The binder covers a patch of the ribonuclease P protein component from Chloroflexota that takes in strand residues, neighboring loops and the face of a helix. It is a nanobody, and both chains are numbered sequentially, with no antibody numbering scheme. All structures and effects on binding here are computed estimates, untested by experiment.

Target sequence: MEKKFRLRKSKDFLQFRSGRKTYSDQLLRILFRFNCTSFSRVGFSVGKNVGNAVTRNRIKRRLREIVVLSDLLSSFQGDLIIIAKPNSGKSSFDDIRNSLISLVKRI

Starting nanobody: QVQLQESGGGLVQPGGSLRLSCAASGSLLSIDSVGWYRQPPGKQREWVATISRSGRTLYADSVKGRFAISRDNAKNTVYLQMNDLKPEDTAVYYCNAYENDEESWGQGTQVTVSS

Co-folded model of the target and the binder:
Amino acid sequence: MEKKFRLRKSKDFLQFRSGRKTYSDQLLRILFRFNCTSFSRVGFSVGKNVGNAVTRNRIKRRLREIVVLSDLLSSFQGDLIIIAKPNSGKSSFDDIRNSLISLVKRI
Amino acid sequence: QVQLQESGGGLVQPGGSLRLSCAASGSLLSIDSVGWYRQPPGKQREWVATISRSGRTLYADSVKGRFAISRDNAKNTVYLQMNDLKPEDTAVYYCNAYENDEESWGQGTQVTVSS
Repeated sequence: MEKKFRLRKSKDFLQFRSGRKTYSDQLLRILFRFNCTSFSRVGFSVGKNVGNAVTRNRIKRRLREIVVLSDLLSSFQGDLIIIAKPNSGKSSFDDIRNSLISLVKRI
Repeated sequence: QVQLQESGGGLVQPGGSLRLSCAASGSLLSIDSVGWYRQPPGKQREWVATISRSGRTLYADSVKGRFAISRDNAKNTVYLQMNDLKPEDTAVYYCNAYENDEESWGQGTQVTVSS
């Protein structure tokens, strides 16, 4: 996934302090905010509460893969942060994918 | 905030089945997802299953193939069908729900699987 479609820096995440929509299920939380660019962007937040470093890296990689394979950025116009909850560390790829797709449909 | 009430817990022999119910005070159509958690004796609460508003289901690996979550929108109730129960399934079972980002919990129902 090209870097221009990524929210990676601290200032990118700080924009979500206001004007955001939030949706959750038992595996993930998403934050959505309208942006002024011509394309959508996505950021990932996988904290220590999800598991050890191996688990956190696996979950982040799976989330990135789901975004690409599902063409998720074409489903909305704006900036999206995907936040992993602890249960996602114990879940299959397909369950994480189904959670994310269901949440994005709420935008 | 939606109110949730679990029922259907009880004592069952290994290999047996139970169906838990989670009744919501309002319409399930306004609730984005409903999940089941369980807390085994002396252990931390753990996620079991989730059903989304659209009916898509998610399961923890430890219960796949044995448990089934379902919903009845007309009765505003979510069910957890538990089959092939094992002693390690003994726990207090809680339902929870998300409405957007707001989380609600029931008070729990005891399931005991004893040989």

Each variant is compared with the parent sequence, meaning the best design so far.

## Phenylalanine at 52

S52F enlarges a CDR2 serine that only grazes target S102. Should we expect a stronger binder than the parent sequence, or a weaker one?

A weaker one, by prediction. The model finds no reliable placement for the variant, perhaps because the ring lacks room among its present neighbors.

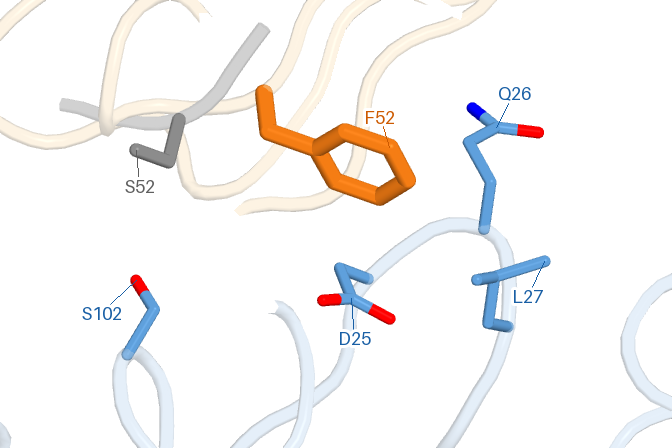
S52F near target D25, Q26, L27 and S102, with the old side chain gray, the new one orange and target residues blue. Here and below, any dashes link polar atoms that lie close in one sampled model; a bond that most other predictions lack is treated as absent in the text.

## Serine at 53

R53S removes a CDR2 arginine lying close to another positive charge, target R106. True or false: this variant is predicted to outperform the parent sequence.

False, it is predicted to underperform, and its position on the target becomes uncertain. Relieving repulsion sounds helpful, and the contacts do not explain the loss.

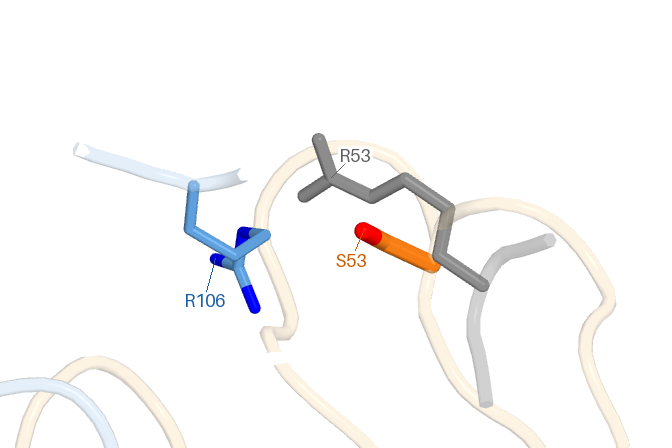
R53S beside target R106.

## Leucine at 50

T50L replaces a CDR2 threonine that rests against target Q26 and hydrogen-bonds to it. In which direction does this push predicted binding?

Downward, with no dependable arrangement of the complex. Leucine is larger and has no hydroxyl, so it probably suits the glutamine's polar amide poorly.

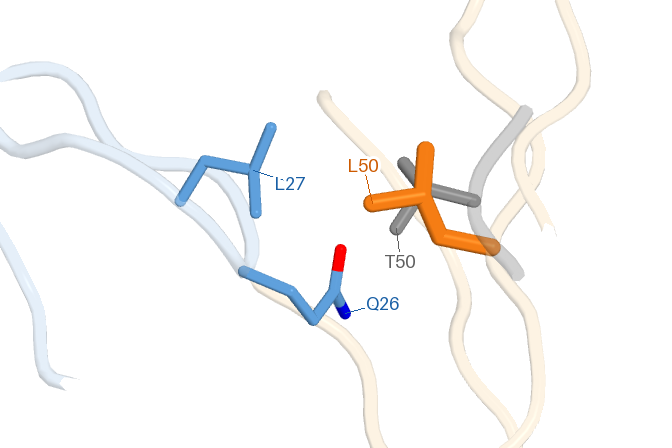
T50L with target Q26 and L27.

## Alanine at 58

L58A trims a CDR2 leucine that lies against target L27, D95 and S99. Which way does modeled binding move?

Sharply upward, and L58A joins the parent sequence. Alanine touches only D95, while the backbone of binder Y59 gains a hydrogen bond to that aspartate. The leucine may have been propping this strand away from the target helix, so touching more residues need not mean fitting better.

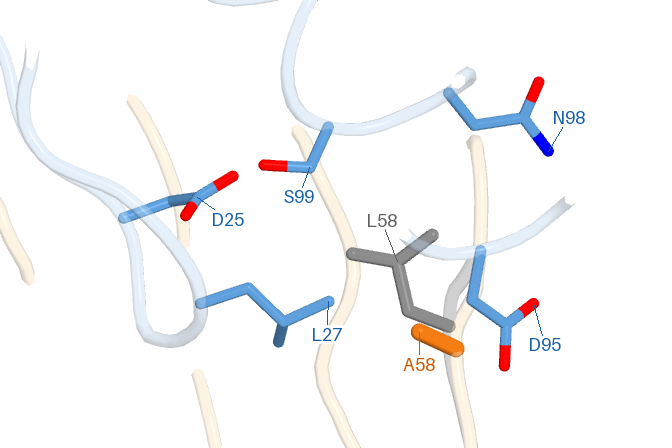
L58A among target D25, L27, D95, N98 and S99.

## Asparagine at 33

In CDR1, S33 sits against target D25 and hydrogen-bonds to Q26. Is S33N expected to strengthen or weaken the complex?

The prediction is that it weakens it greatly, and no convincing binding mode emerges. Asparagine can also form hydrogen bonds, so its size or geometry is the likely problem.

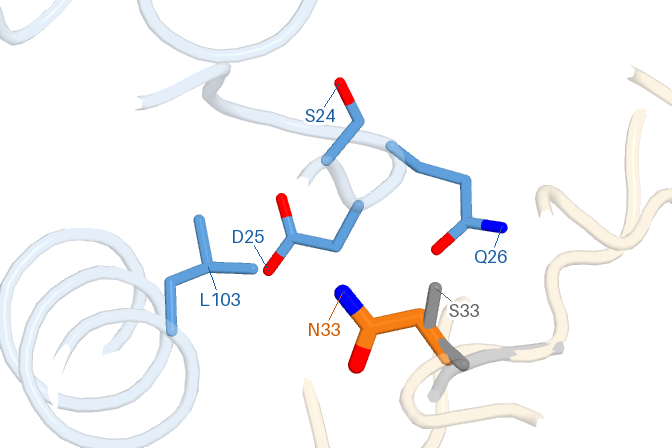
S33N laid onto the earlier design's pose, with target S24, D25, Q26 and L103.

## Tryptophan at 32

D32W replaces a CDR1 aspartate that leans on target R106 and forms a salt bridge with it. Which better describes the variant in prediction, a stronger binder or a weaker one?

A much weaker one, which the model cannot place reliably. Tryptophan can stack against arginine, but here that apparently cannot replace a compact, oppositely charged partner.

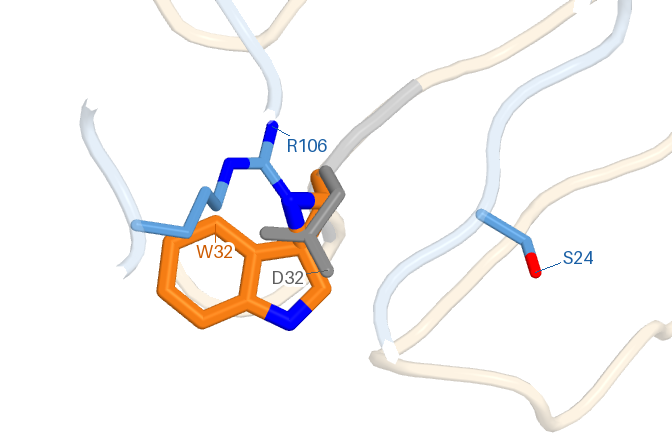
D32W with target S24 and R106.

## Alanine at 54

S54A removes the hydroxyl from a CDR2 serine that just brushes target S102. True or false: the variant should outperform the parent sequence in the model.

False, the two are predicted to roughly tie, so the serine stays. Alanine makes no lasting contact, and there was probably little to lose in this setting.

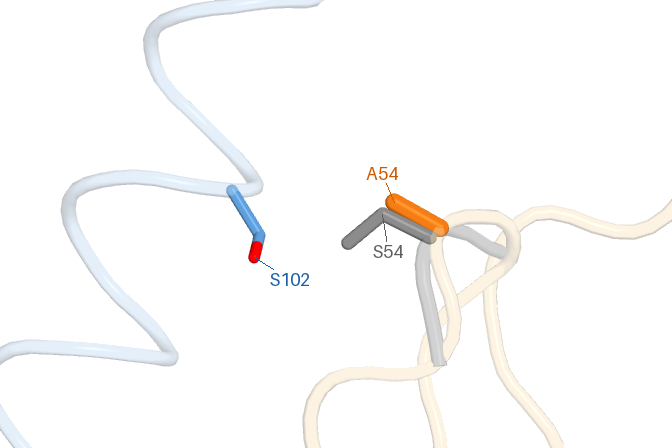
S54A near target S102.

## Lysine at 102

E102K reverses the charge of a CDR3 glutamate that has no persistent contact with the target. In which direction does it push computed binding?

Downward. The lysine makes no steady contact either, so direct interactions offer no explanation. Longer-range repulsion from this lysine- and arginine-rich target is one possibility.

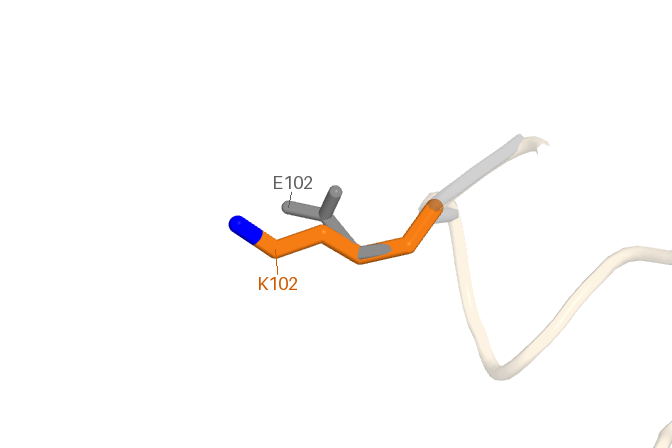
E102K, with no target residue close enough to be drawn.

## Glycine at 98

In CDR3, Y98 lies across target S24, D25 and Q26 and hydrogen-bonds to K85. Which way does predicted binding move with Y98G?

Steeply downward, and the nanobody no longer has a well-defined seat. Glycine offers neither ring nor hydroxyl, and its flexibility may loosen the loop as well.

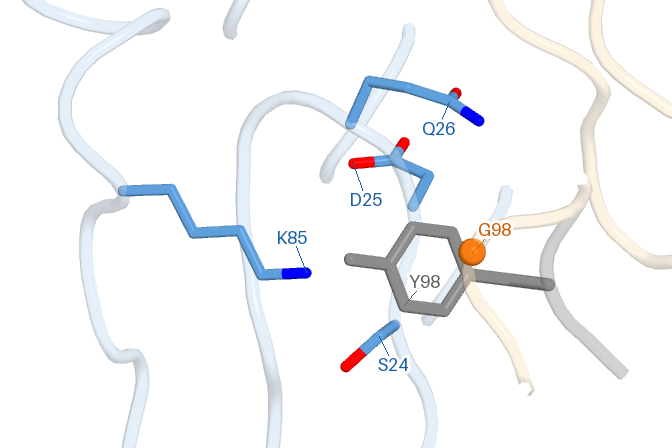
Y98G laid onto the earlier design's pose, with target S24, D25, Q26 and K85.

## Glutamate at 33

S33E puts a long acidic side chain where the binder's serine meets target D25 and Q26. Does it strengthen or weaken the modeled complex?

It weakens it severely in the model, leaving no trustworthy pose. Extra bulk is again a likely cause, possibly compounded by repulsion from D25.

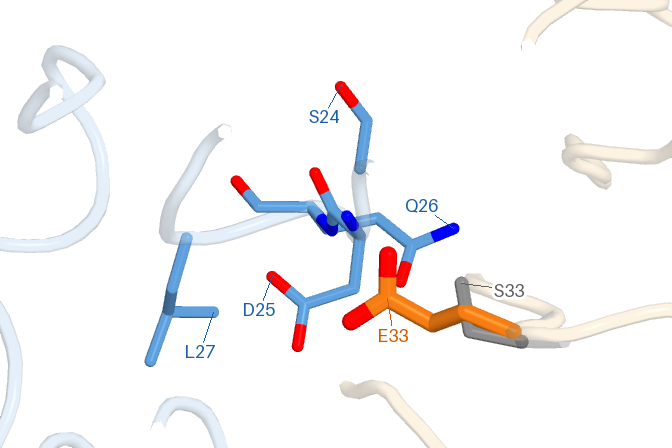
S33E laid onto the earlier design's pose, with target S24, D25, Q26 and L27.

## Leucine at 33

S33L offers a hydrophobic side chain in place of the serine that touches target D25 and bonds to Q26. Is the predicted binder stronger or weaker?

Far weaker, with its placement unresolved. Neutral polar, acidic and hydrophobic replacements all fare badly, and all are larger than serine, which suggests a cramped site.

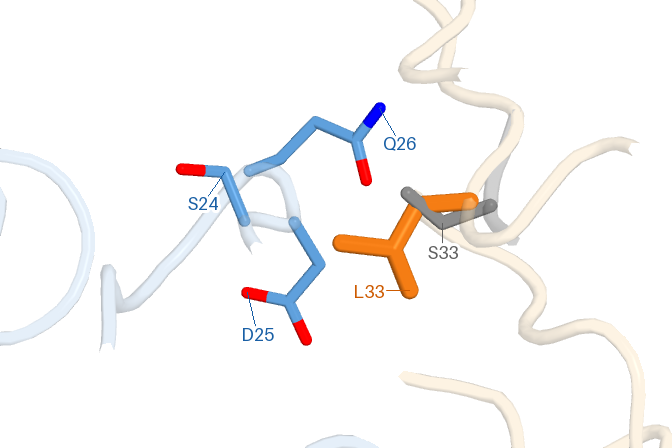
S33L laid onto the earlier design's pose, with target S24, D25 and Q26.

## Glycine at 100

In CDR3, N100 touches target Y23, hydrogen-bonds to R106 and pairs backbone to backbone with S24. True or false: N100G is expected to outperform the parent sequence.

False, they come out about level in prediction, and the asparagine is kept. Glycine loses the Y23 and R106 contacts but preserves the S24 bond, suggesting that the backbone does the important work here.

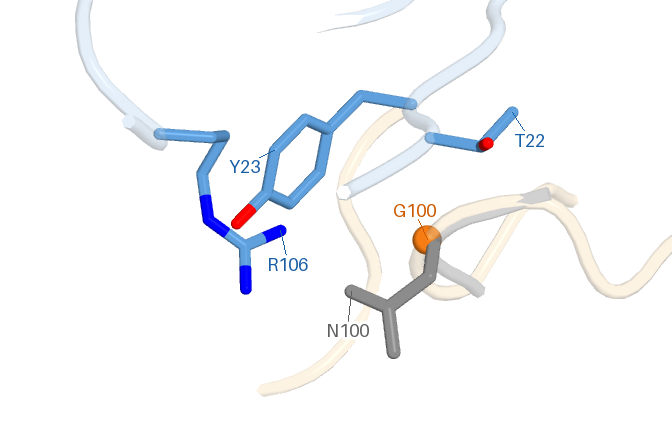
N100G with target T22, Y23 and R106.

## Phenylalanine at 52, with A58

S52F returns, now in a parent sequence carrying A58, where the serine still only skims target S102. In which direction does it push predicted binding?

Upward, and F52 is carried forward. The ring settles against target D25, N98, S99 and S102. The backbone of binder T57 gains a hydrogen bond to target N98, and binder R56 no longer sits near the like charge of target K105.

Only L58A separates this variant from the earlier S52F variant. Shrinking the leucine probably makes room for the ring, as both positions border target S99. A substitution's value can depend on its neighbors.

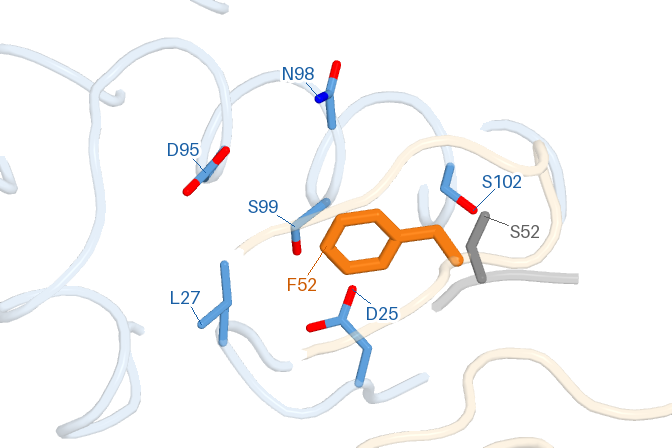
S52F among target D25, L27, D95, N98, S99 and S102.

## Tyrosine at 52

F52Y adds a hydroxyl to the binder ring that rests on target D25, N98, S99 and S102. Which way does computed binding move?

Far downward. Tyrosine touches the same residues, though binder S33 loses its contact with target D25. That small change hardly explains so large a drop, but the hydroxyl may be wedged in without a good partner.

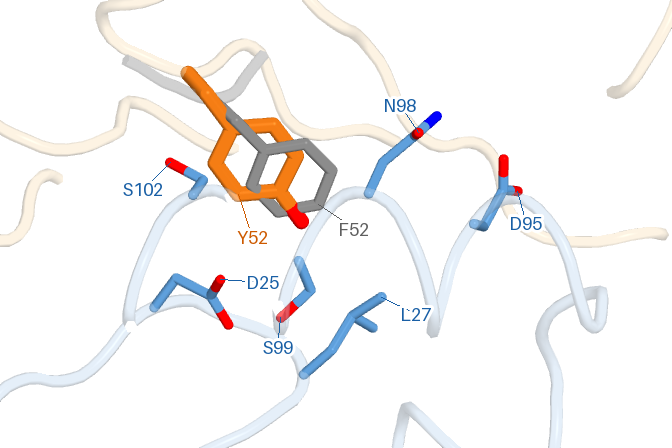
F52Y among target D25, L27, D95, N98, S99 and S102.

## Aspartate at 35

G35D adds a charged side chain at a CDR1 glycine that lightly touches target Q26. Is it predicted to strengthen or weaken the complex?

A large weakening is predicted, with no credible docking arrangement. Binder S33, Y37, W47, T50, N96 and Y98 already surround Q26, so aspartate probably crowds the pocket and buries a charge.

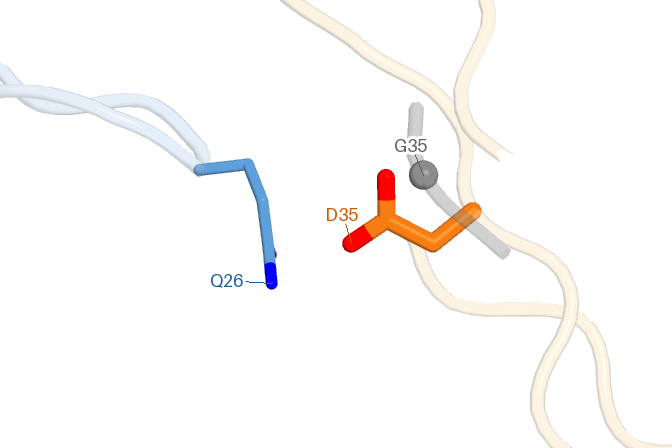
G35D beside target Q26.

## Leucine at 33, with F52

S33L comes back with binder F52 now present, again replacing the serine against target D25 and Q26. Should the model give a stronger binder or a weaker one?

A much weaker one is predicted, once more without a settled pose. The added ring evidently does nothing to accommodate leucine here.

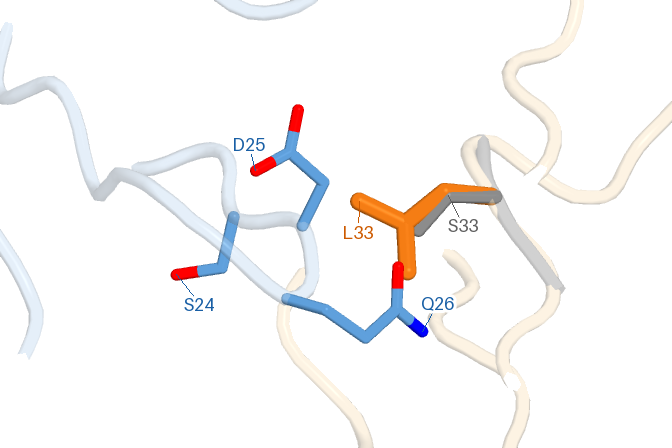
S33L laid onto the earlier design's pose, with target S24, D25 and Q26.

## Leucine at 101

In CDR3, D101 touches target T22, hydrogen-bonds to S24 and forms a salt bridge with R29. True or false: D101L is predicted to outperform the parent sequence.

False, it is expected to underperform badly, and the modeled complex becomes unreliable. Leucine is similar in shape but can make neither polar interaction, which points to the carboxylate as what matters.

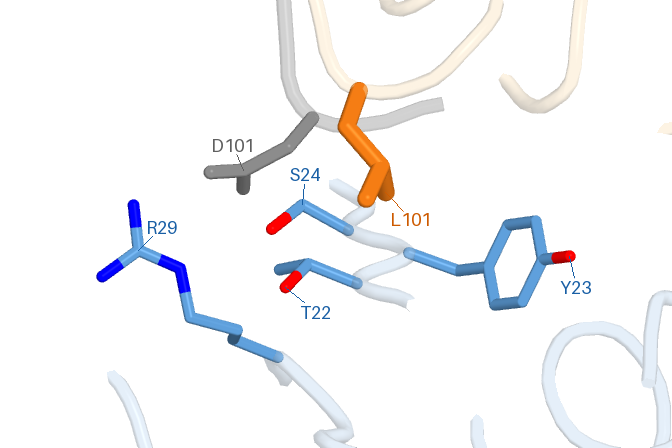
D101L laid onto the earlier design's pose, with target T22, Y23, S24 and R29.

## Histidine at 98

Y98H puts a smaller ring where the binder's tyrosine covers target S24, D25 and Q26 and bonds to K85. In which direction does it push modeled binding?

Downward. Histidine covers the same stretch and hydrogen-bonds to target S24, and the backbone of binder N96 gains a bond to Q26. However, the K85 bond disappears, as does the backbone pairing of binder N100 with S24. A ring seems to do part of the job, while tyrosine's reach may complete it.

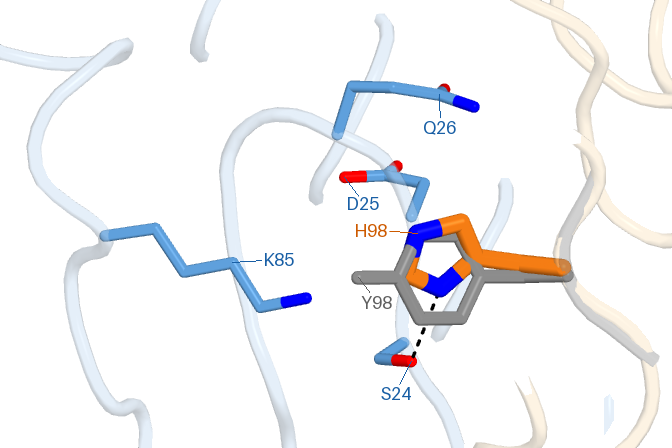
Y98H with target S24, D25, Q26 and K85.

## Proline at 56

R56P replaces a flexible CDR2 arginine that rests on target N98. Which way does predicted binding move?

Upward, and P56 is retained. Proline still touches N98, while binder S54 now presses against target S102, hydrogen-bonding through both backbone and side chain. In exchange, binder F52 loses contact with S102, and binder T57 and Y59 lose their backbone bonds to target N98 and D95. Proline may fix the turn in a shape that suits the helix, and removing a positive charge could also help.

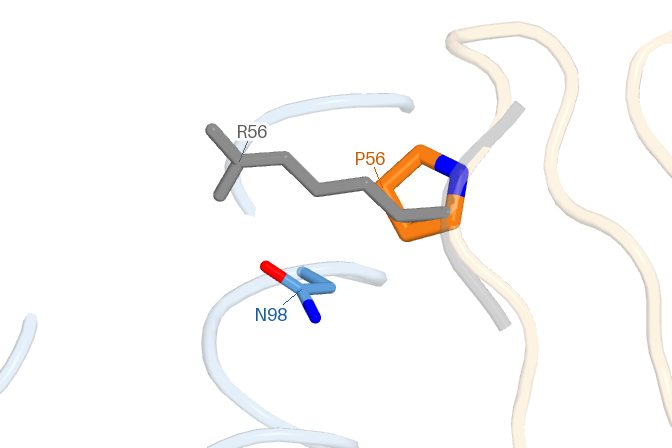
R56P beside target N98.

## What this target wants

The best design combines L58A, S52F and R56P. It has a confidently modeled interface and is predicted to bind far better than the starting nanobody.

Final nanobody: QVQLQESGGGLVQPGGSLRLSCAASGSLLSIDSVGWYRQPPGKQREWVATIFRSGPTAYADSVKGRFAISRDNAKNTVYLQMNDLKPEDTAVYYCNAYENDEESWGQGTQVTVSS

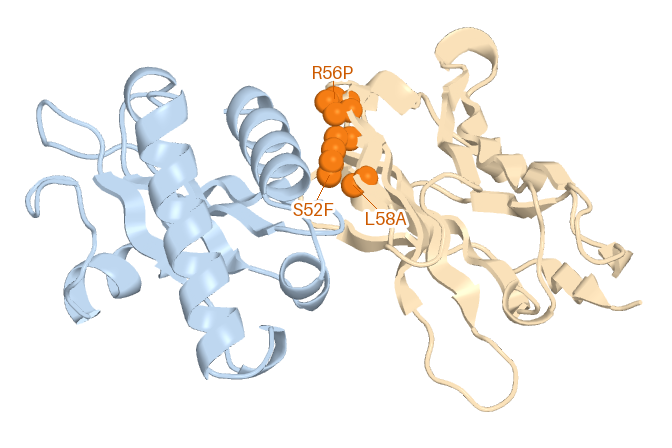
The whole final complex, with the target pale blue, the binder pale orange and side chains that differ from the start as orange spheres.

The predictions favor a snug polar pocket around target Q26, with small binder residues S33, G35 and T50 and the ring and hydroxyl of Y98. Binder Y37, W47 and N96 also line it but are never varied. The target's arginines call for acidic partners, binder D32 for R106 and D101 for R29. Binder N100 seems to matter mainly for its backbone pairing with target S24.

Against the target helix, the predictions favor a reshaped CDR2: a small alanine at 58, a phenylalanine at 52 once that alanine is present, and a proline at 56. They argue against bulk around Q26, tyrosine at 52, a smaller residue at 98 and loss of either salt bridge. They also prefer binder R53 to serine and E102 to lysine, although the contacts account for neither preference.